Side-chain swaps in a minibinder against a YceI-like domain

The starting design was a helical minibinder of 71 residues, modelled against a lipid/polyisoprenoid-binding YceI-like domain-containing protein from the Terrabacteria group.

Target sequence: MTTGIAKGLTAGTWVIDPAHSTVGFSVRHLMVSKVRGRFTDFDGKLVIGADGTASAEAAIRVDSVTTDNEQRDAHLRTADFFHAAEFPEMTFKSTGFRVDGENFVVDGEFTVRGNTKPVSLDVEFLGVNPGMGQGEVAGFEAKTVVSRRDFGLDIDMPLPDGGAVIGDKITLTLEVEVVKQAS

Starting design: SAQAYLDHLAEQFDNVASFDKAEKDKLLRDSVIFLWLVEDPELKARVAALVERMFDEAEANGYADLVEKYR

Predicted complex (target, then binder):
Amino acid sequence: MTTGIAKGLTAGTWVIDPAHSTVGFSVRHLMVSKVRGRFTDFDGKLVIGADGTASAEAAIRVDSVTTDNEQRDAHLRTADFFHAAEFPEMTFKSTGFRVDGENFVVDGEFTVRGNTKPVSLDVEFLGVNPGMGQGEVAGFEAKTVVSRRDFGLDIDMPLPDGGAVIGDKITLTLEVEVVKQAS
Amino acid sequence: SAQAYLDHLAEQFDNVASFDKAEKDKLLRDSVIFLWLVEDPELKARVAALVERMFDEAEANGYADLVEKYR
């Protein structure tokens, strides 16, 4: 991050370990319930420069979406939602890092269904461990809220007395471990 | 409410004879999406029954391709 802010997060390339990471989302429906899901196929990296600069990027395969309901998951992959056949990946590329006490904010560009929008991730750094011989491991938790309509997921099913069957705001919740690379 | 949205879909279906293909497509799409979101078993069964009536209407009126799309 900025110099000295994330203790133990040393210069180098840190790669997401998907086996120990979660890319999750939730949306409210009918005002009382949540649909929760996750993506199971993703990669990314965090590059820390010798000067303390940082950059982060990630790619998520949209066809890996699961809500533990096979028919809903298949529908989510269609042109009604993610249109995975035409837009197989969601991507994130950082544009800036801002310190907020012991937490920080990662600003970046998020691309979904061919639409790129600025987003800000509220990040908590959890620390660094020696990694059991595979390189140092750093942990993070991140959250943000996005509008699905901003990304063209804009099916509108209005309720007769106001509101919508599917909420516009999607909560993204990330639990990420990164492993420092030897190079 | 979920019941209110089911009533809305049923009201739309009452007028389905006047719908063009794009309007029938949208009604089916929204009804199938709603079906996947409803978790209450009794309400889900009622939505499923309405969707089956929509499929029957579409087949009877020459829009079997819409049924194949959503079934």
């Amino acid at each position: 991050m900025t110099t000295g802010i994330a203790k133990g997060l040393t210069a180098g390339t840190w790669v997401i370990d998907p086996a120990h990471s979660t890319v999750g989302f939730s949306v409210r429906h009918l005002m009382v319930s949540k649909v929760r899901g996750r993506f199971t196929d993703f990669d990314g990296k965090l590059v820390i420069g010798a000067d303390g600069t940082a950059s982060a990027e990630a790619a998520i395969r949209v066809d890996s979406v699961t809500t533990d309901n096979e028919q809903r998951d298949a529908h989510l992959r269609t042109a009604d939602f993610f249109h995975a056949a035409e837009f197989p990946e969601m991507t994130f590329k950082s544009t800036g890092f801002r310190v907020d006490g012991e937490n920080f904010v990662v600003d970046g560009e998020f691309t979904v269904r061919g639409n790129t929008k600025p987003v800000s991730l509220d990040v908590e750094f959890l620390g660094v461990n020696p990694g059991m011989g595979q390189g140092e491991v750093a942990g993070f938790e991140a959250k943000t809220v996005v509008s699905r309509r901003d990304f063209g997921l804009d099916i509108d099913m209005p309720l007769p007395d106001g509101g919508a069957v599917i909420g516009d705001k999607i909560t993204l919740t990330l639990e990420v471990e990164v492993v420092k690379q030897a190079s | 409410s979920a019941q209110a949205y089911l009533d809305h879909l049923a009201e739309q279906f009452d007028n389905v004879a006047s719908f063009d293909k794009a309007e029938k497509d949208k009604l089916l799409r929204d009804s199938v999406i709603f079906l996947w979101l409803v978790e209450d078993p009794e309400l889900k069964a009622r939505v499923a029954a309405l969707v089956e009536r929509m499929f029957d209407e579409a087949e009877a009126n020459g829009y079997a391709d819409l049924v194949e799309k959503y079934r």

The binder's first helix set A4 against target P160, and Y5 against target M157, L159 and V165. Its second helix, through R29, D30, I33, F34, W36 and L37, covered more target loop residues and reached helical Q71, R72 and H75. All structures and binding effects here came from computational prediction, with none measured in a laboratory.

Taken alone, W36A was predicted to bind less tightly than the starting design. The tryptophan had rested on target Q71 and made a backbone hydrogen bond to target R72. With alanine there was no reliable placement, suggesting that the large ring helped seat the helix.

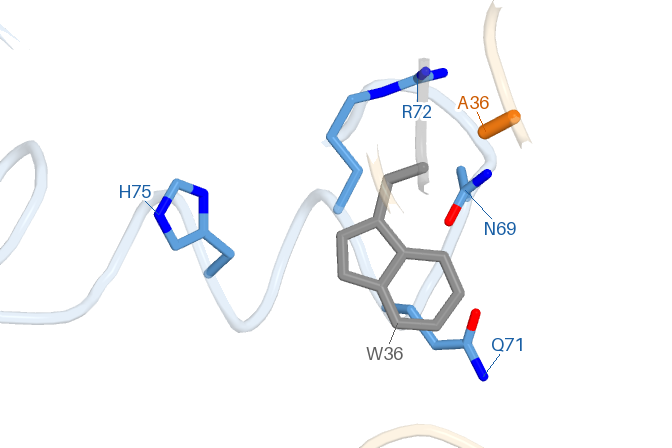
W36A near target N69, Q71, R72 and H75, with the old side chain gray, the new one orange and target residues blue. The close-ups each come from a single predicted structure, whose polar contacts are dashed; the text goes by what most predictions agree on, which may be fewer bonds.

With L35R+K69Q, predicted recognition of the target improved, and this mutant became the working design. R35 grazed target Q71, while binder position 69 stayed out of steady contact. Binder W36 traded target Q71 for F81 and a hydrogen bond to H75, and binder I33 lost target I155. Neither swap could be credited individually.

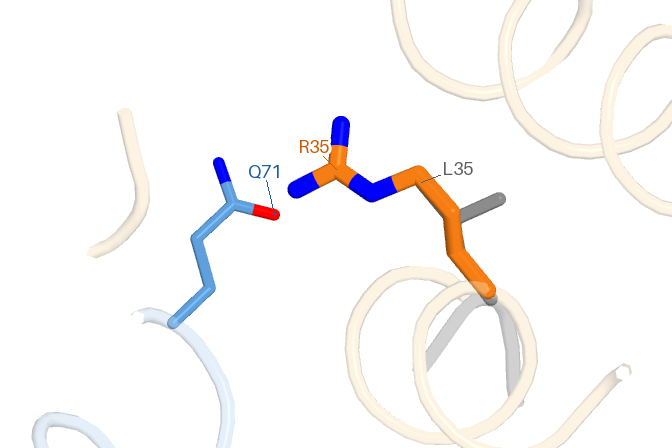
L35R beside target Q71.

Binding-wise, Y5R was predicted to be badly impaired. The tyrosine had nestled among target M157, L159 and V165, and the mutant had no dependable pose. A charged, flexible side chain was probably a poor substitute for a ring on that greasy patch.

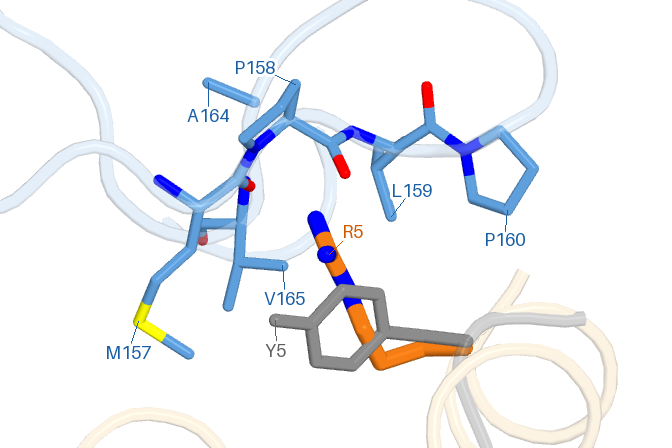
Y5R, overlaid on the earlier pose, near target M157, L159 and V165.

On its own, F34M was expected to bind more tightly than the working design, and it was kept. Phenylalanine had leaned on target L30, whereas methionine reached target M157 and V165, perhaps because its flexible chain fitted between them. Binder Y70 also gained a hydrogen bond to target D80, while binder L37 lost target I166.

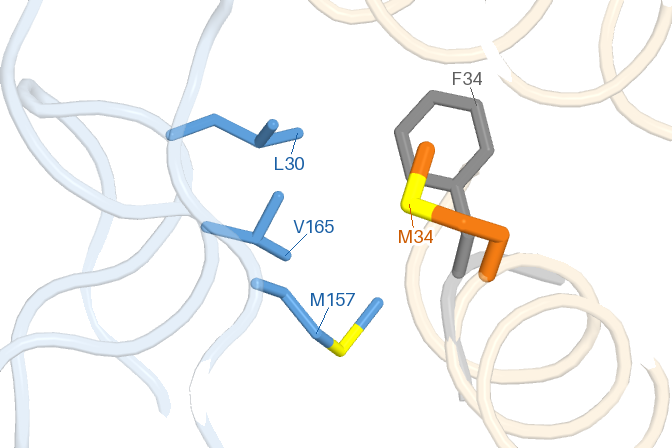
F34M with target L30, M157 and V165.

Once A2E+R29E was made, predicted recognition deteriorated sharply, and the binder could not be placed with confidence. A2 had only brushed target L30, but R29 had lain against target D80 and I155. A glutamate facing D80 plausibly caused repulsion, although the two swaps were not separated.

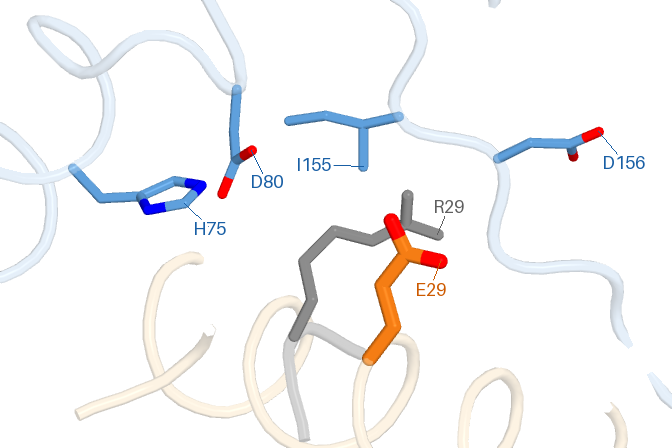
R29E near target H75, D80, I155 and D156.

For W36L, computed binding was severely impaired. By then the tryptophan sat against target R72, H75 and F81, hydrogen bonding to H75 and, through backbone, to R72. Leucine, like alanine, gave no trustworthy pose, so hydrophobicity alone seemed unable to replace the broad indole ring and its hydrogen-bond donor.

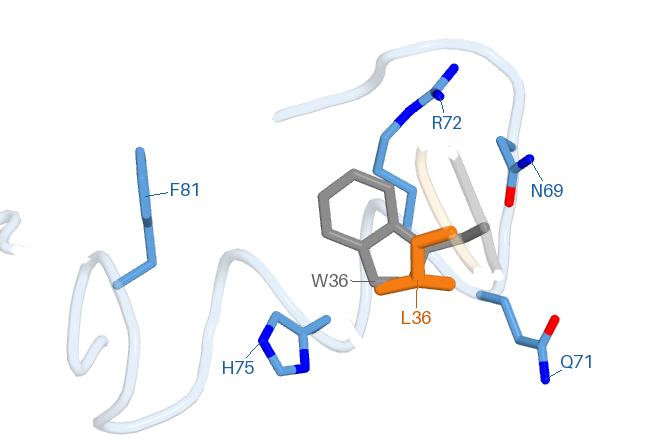
W36L with target R72, H75 and F81.

By itself, L37E was predicted to bind far less tightly than the working design. Leucine had rested against target H29, with hydrophobic target L30, V35 and I166 nearby. The mutant found no convincing pose, possibly because a carboxylate was costly to bury there.

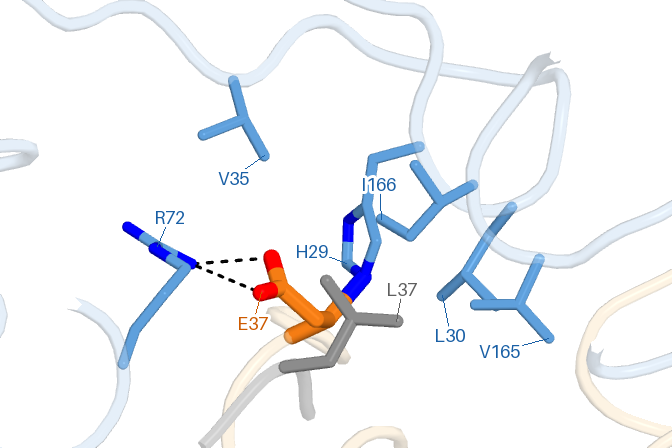
L37E near target H29, L30, V35 and I166.

When D30N was made, modelled recognition improved, and the swap was carried forward. Both side chains touched target M157, so the contacts did not explain the gain. Shedding a negative charge near target D156 may have helped.

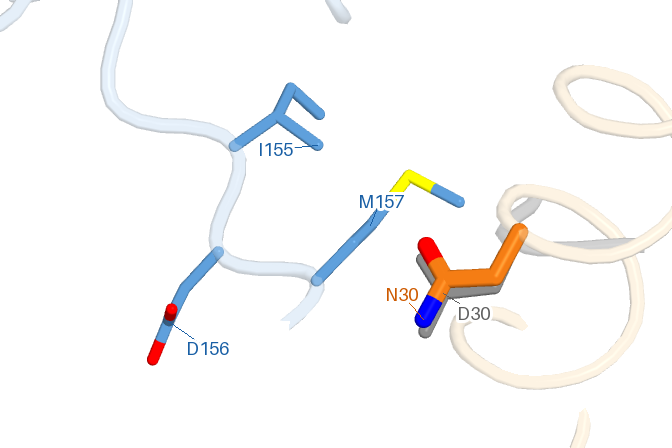
D30N beside target I155, D156 and M157.

In binding terms, S1L+L43Q was predicted to be about unchanged, so the working design stayed as it was. Serine had skimmed target L30 and L159, while leucine settled against target M31 and L159. Binder position 43 made no steady contact either way. Binder I33 picked up target I166, but W36 lost its backbone hydrogen bond to target R72, perhaps offsetting the added packing.

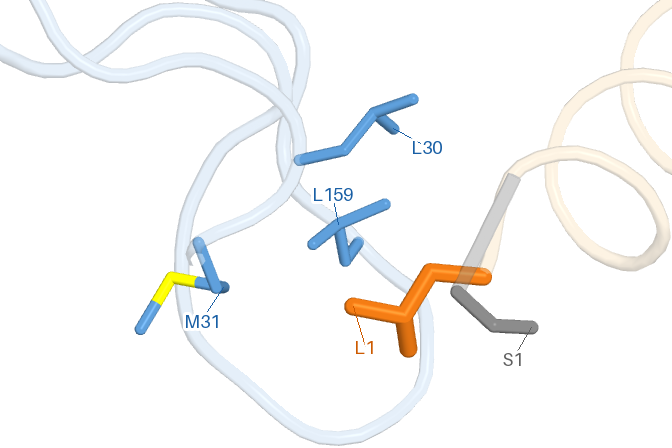
S1L with target L30, M31 and L159.

Taken together, S1L+A4P was expected to bind much less tightly than the working design, and it had no reliable pose. Binder S1 and A4 had only light contacts, the latter with target P160. Proline might have altered the start of the helix, but the contacts offered no clear explanation.

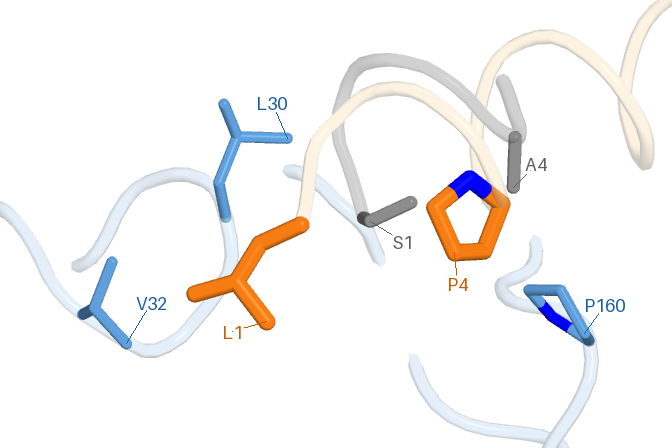
S1L+A4P near target L30, V32 and P160.

With Q12R+E23R+I33T, predicted recognition fell steeply. Binder positions 12 and 23 had no steady contact before or after. I33 had spanned target H75, F81, I155 and M157, whereas threonine held only M157. That made the smaller, more polar side chain the likeliest cause, though the added positive charge could also have mattered.

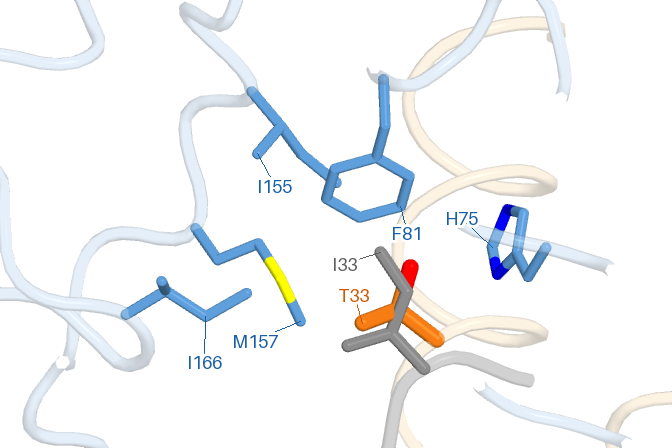
I33T among target H75, F81, I155, M157 and I166.

As for A4P+D7N+L43Q, computed binding was improved, and all three swaps joined the working design. Proline grazed target P160 just as alanine had, and binder positions 7 and 43 still made no steady contact, leaving the gain unexplained. Proline was evidently tolerable here, so the S1L+A4P result probably depended on the combination.

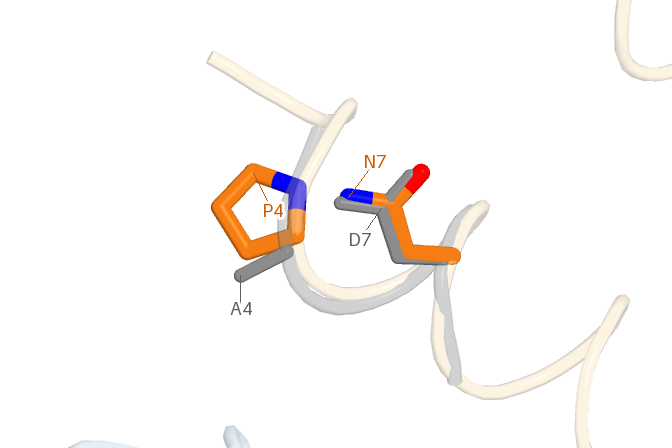
A4P and D7N, with no target residue close enough to be drawn.

As a pair, V32T+L37I was predicted to bind far more weakly than the working design. V32 had brushed target H75 and L37 had lain on target H29, but the mutant could not be positioned reliably. Both swaps looked conservative, yet threonine added polarity and isoleucine moved a branch closer to the backbone. Either could have spoiled the fit.

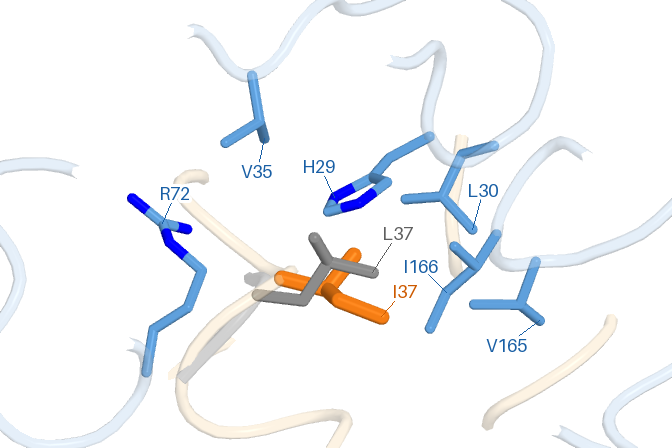
L37I near target H29, L30, V35 and I166.

After N30D+I33M+Y70L, modelled recognition deteriorated greatly, and no dependable pose remained. The mutant undid a helpful swap beside target M157, reshaped the side chain spanning target H75, F81, I155 and M157, and removed a tyrosine that now rested on target H75. The loss could not be pinned on any one change.

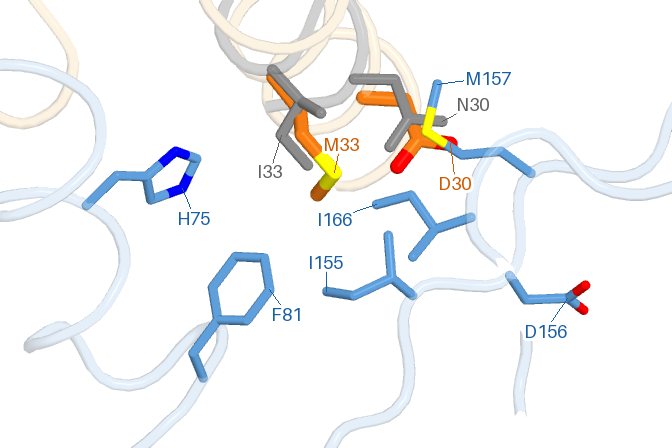
I33M and N30D near target H75, F81, I155, D156 and M157.

Binding-wise, R29W+I33K was predicted to be heavily impaired, with no credible placement. It removed the arginine beside target D80 and I155 and put a lysine where isoleucine had met target H75, F81, I155 and M157. Losing a favorable charge and burying an unfavorable one were both plausible causes.

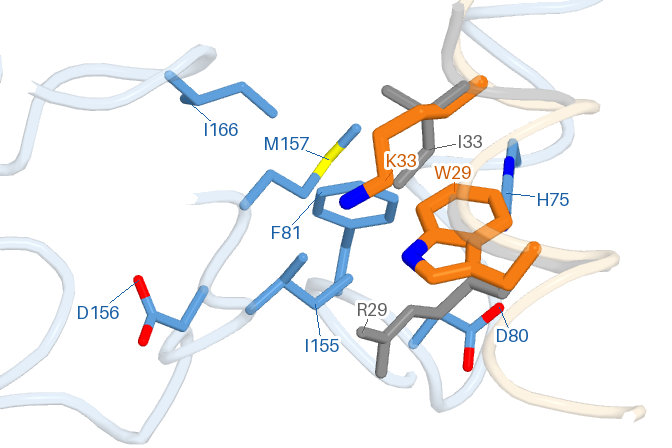
I33K and R29W, overlaid on the earlier pose, near target H75, D80, F81, I155 and M157.

Taken alone, Y5S was expected to bind much less tightly than the working design, and its pose was uncertain. Serine kept a hydroxyl but lacked the ring that had covered target M157, L159 and V165. Together with Y5R, this suggested that the patch needed a broad, uncharged surface.

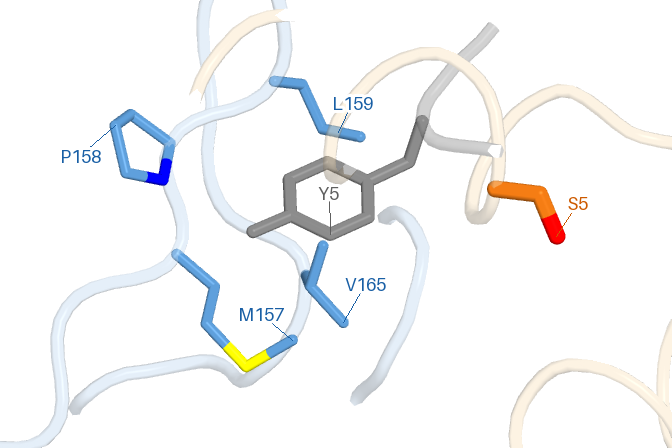
Y5S, overlaid on the earlier pose, near target M157, L159 and V165.

With M34F, predicted recognition deteriorated. The restored phenylalanine kept target V165 but exchanged M157 for L30. This agreed with the earlier F34M result and suggested that reaching target M157 was worth more than reaching target L30.

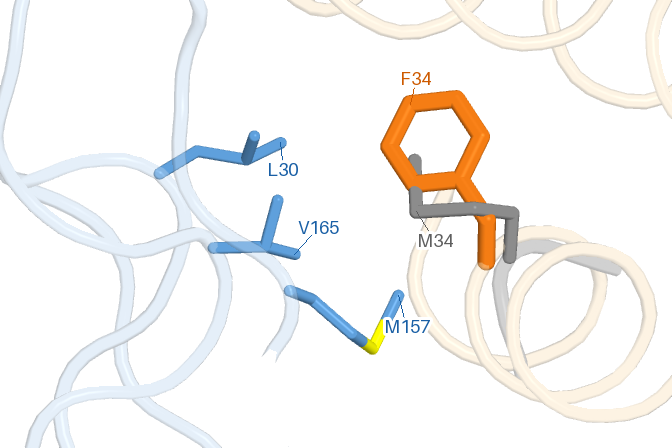
M34F with target L30, M157 and V165.

The best design overall carried A4P+D7N+D30N+F34M+L35R+L43Q+K69Q. It was predicted to bind far better than the starting design, with a confidently modelled interface.

Final design: SAQPYLNHLAEQFDNVASFDKAEKDKLLRNSVIMRWLVEDPEQKARVAALVERMFDEAEANGYADLVEQYR

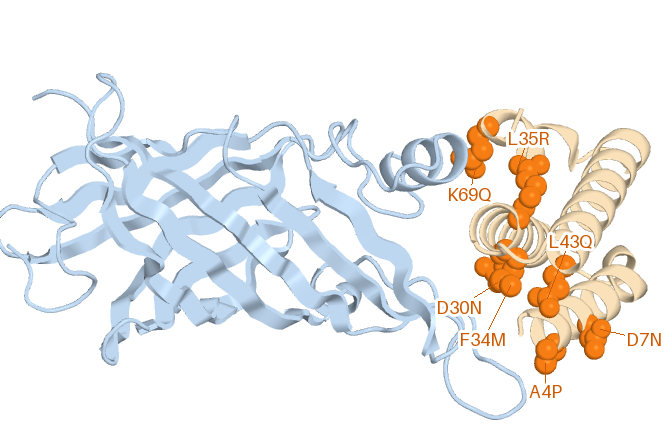
The whole final complex, with the target pale blue, the binder pale orange and side chains that differ from the start as orange spheres.

The predictions favored a binder that covered the target's hydrophobic loop around M157 while holding on to the region around H75. On the loop, that meant an aromatic Y5 against target M157, L159 and V165, a flexible M34 against target M157 and V165, and a neutral N30 in place of aspartate. Binder W36 supplied a large, hydrogen-bonding ring at target R72, H75 and F81, and L37 supplied a nonpolar contact with target H29. The evidence was less direct for keeping a hydrophobic I33 between the two regions, a positive R29 beside target D80 and Y70 on target H75, since these were only changed alongside other residues.

The predictions argued against shrinking binder Y5 or W36, putting charge at positions 5 or 37 and, more tentatively, placing polar residues at 33 or acids near target D80 and D156. They also favored checking swaps in combination, since A4P appeared in both a much weaker mutant and a stronger one.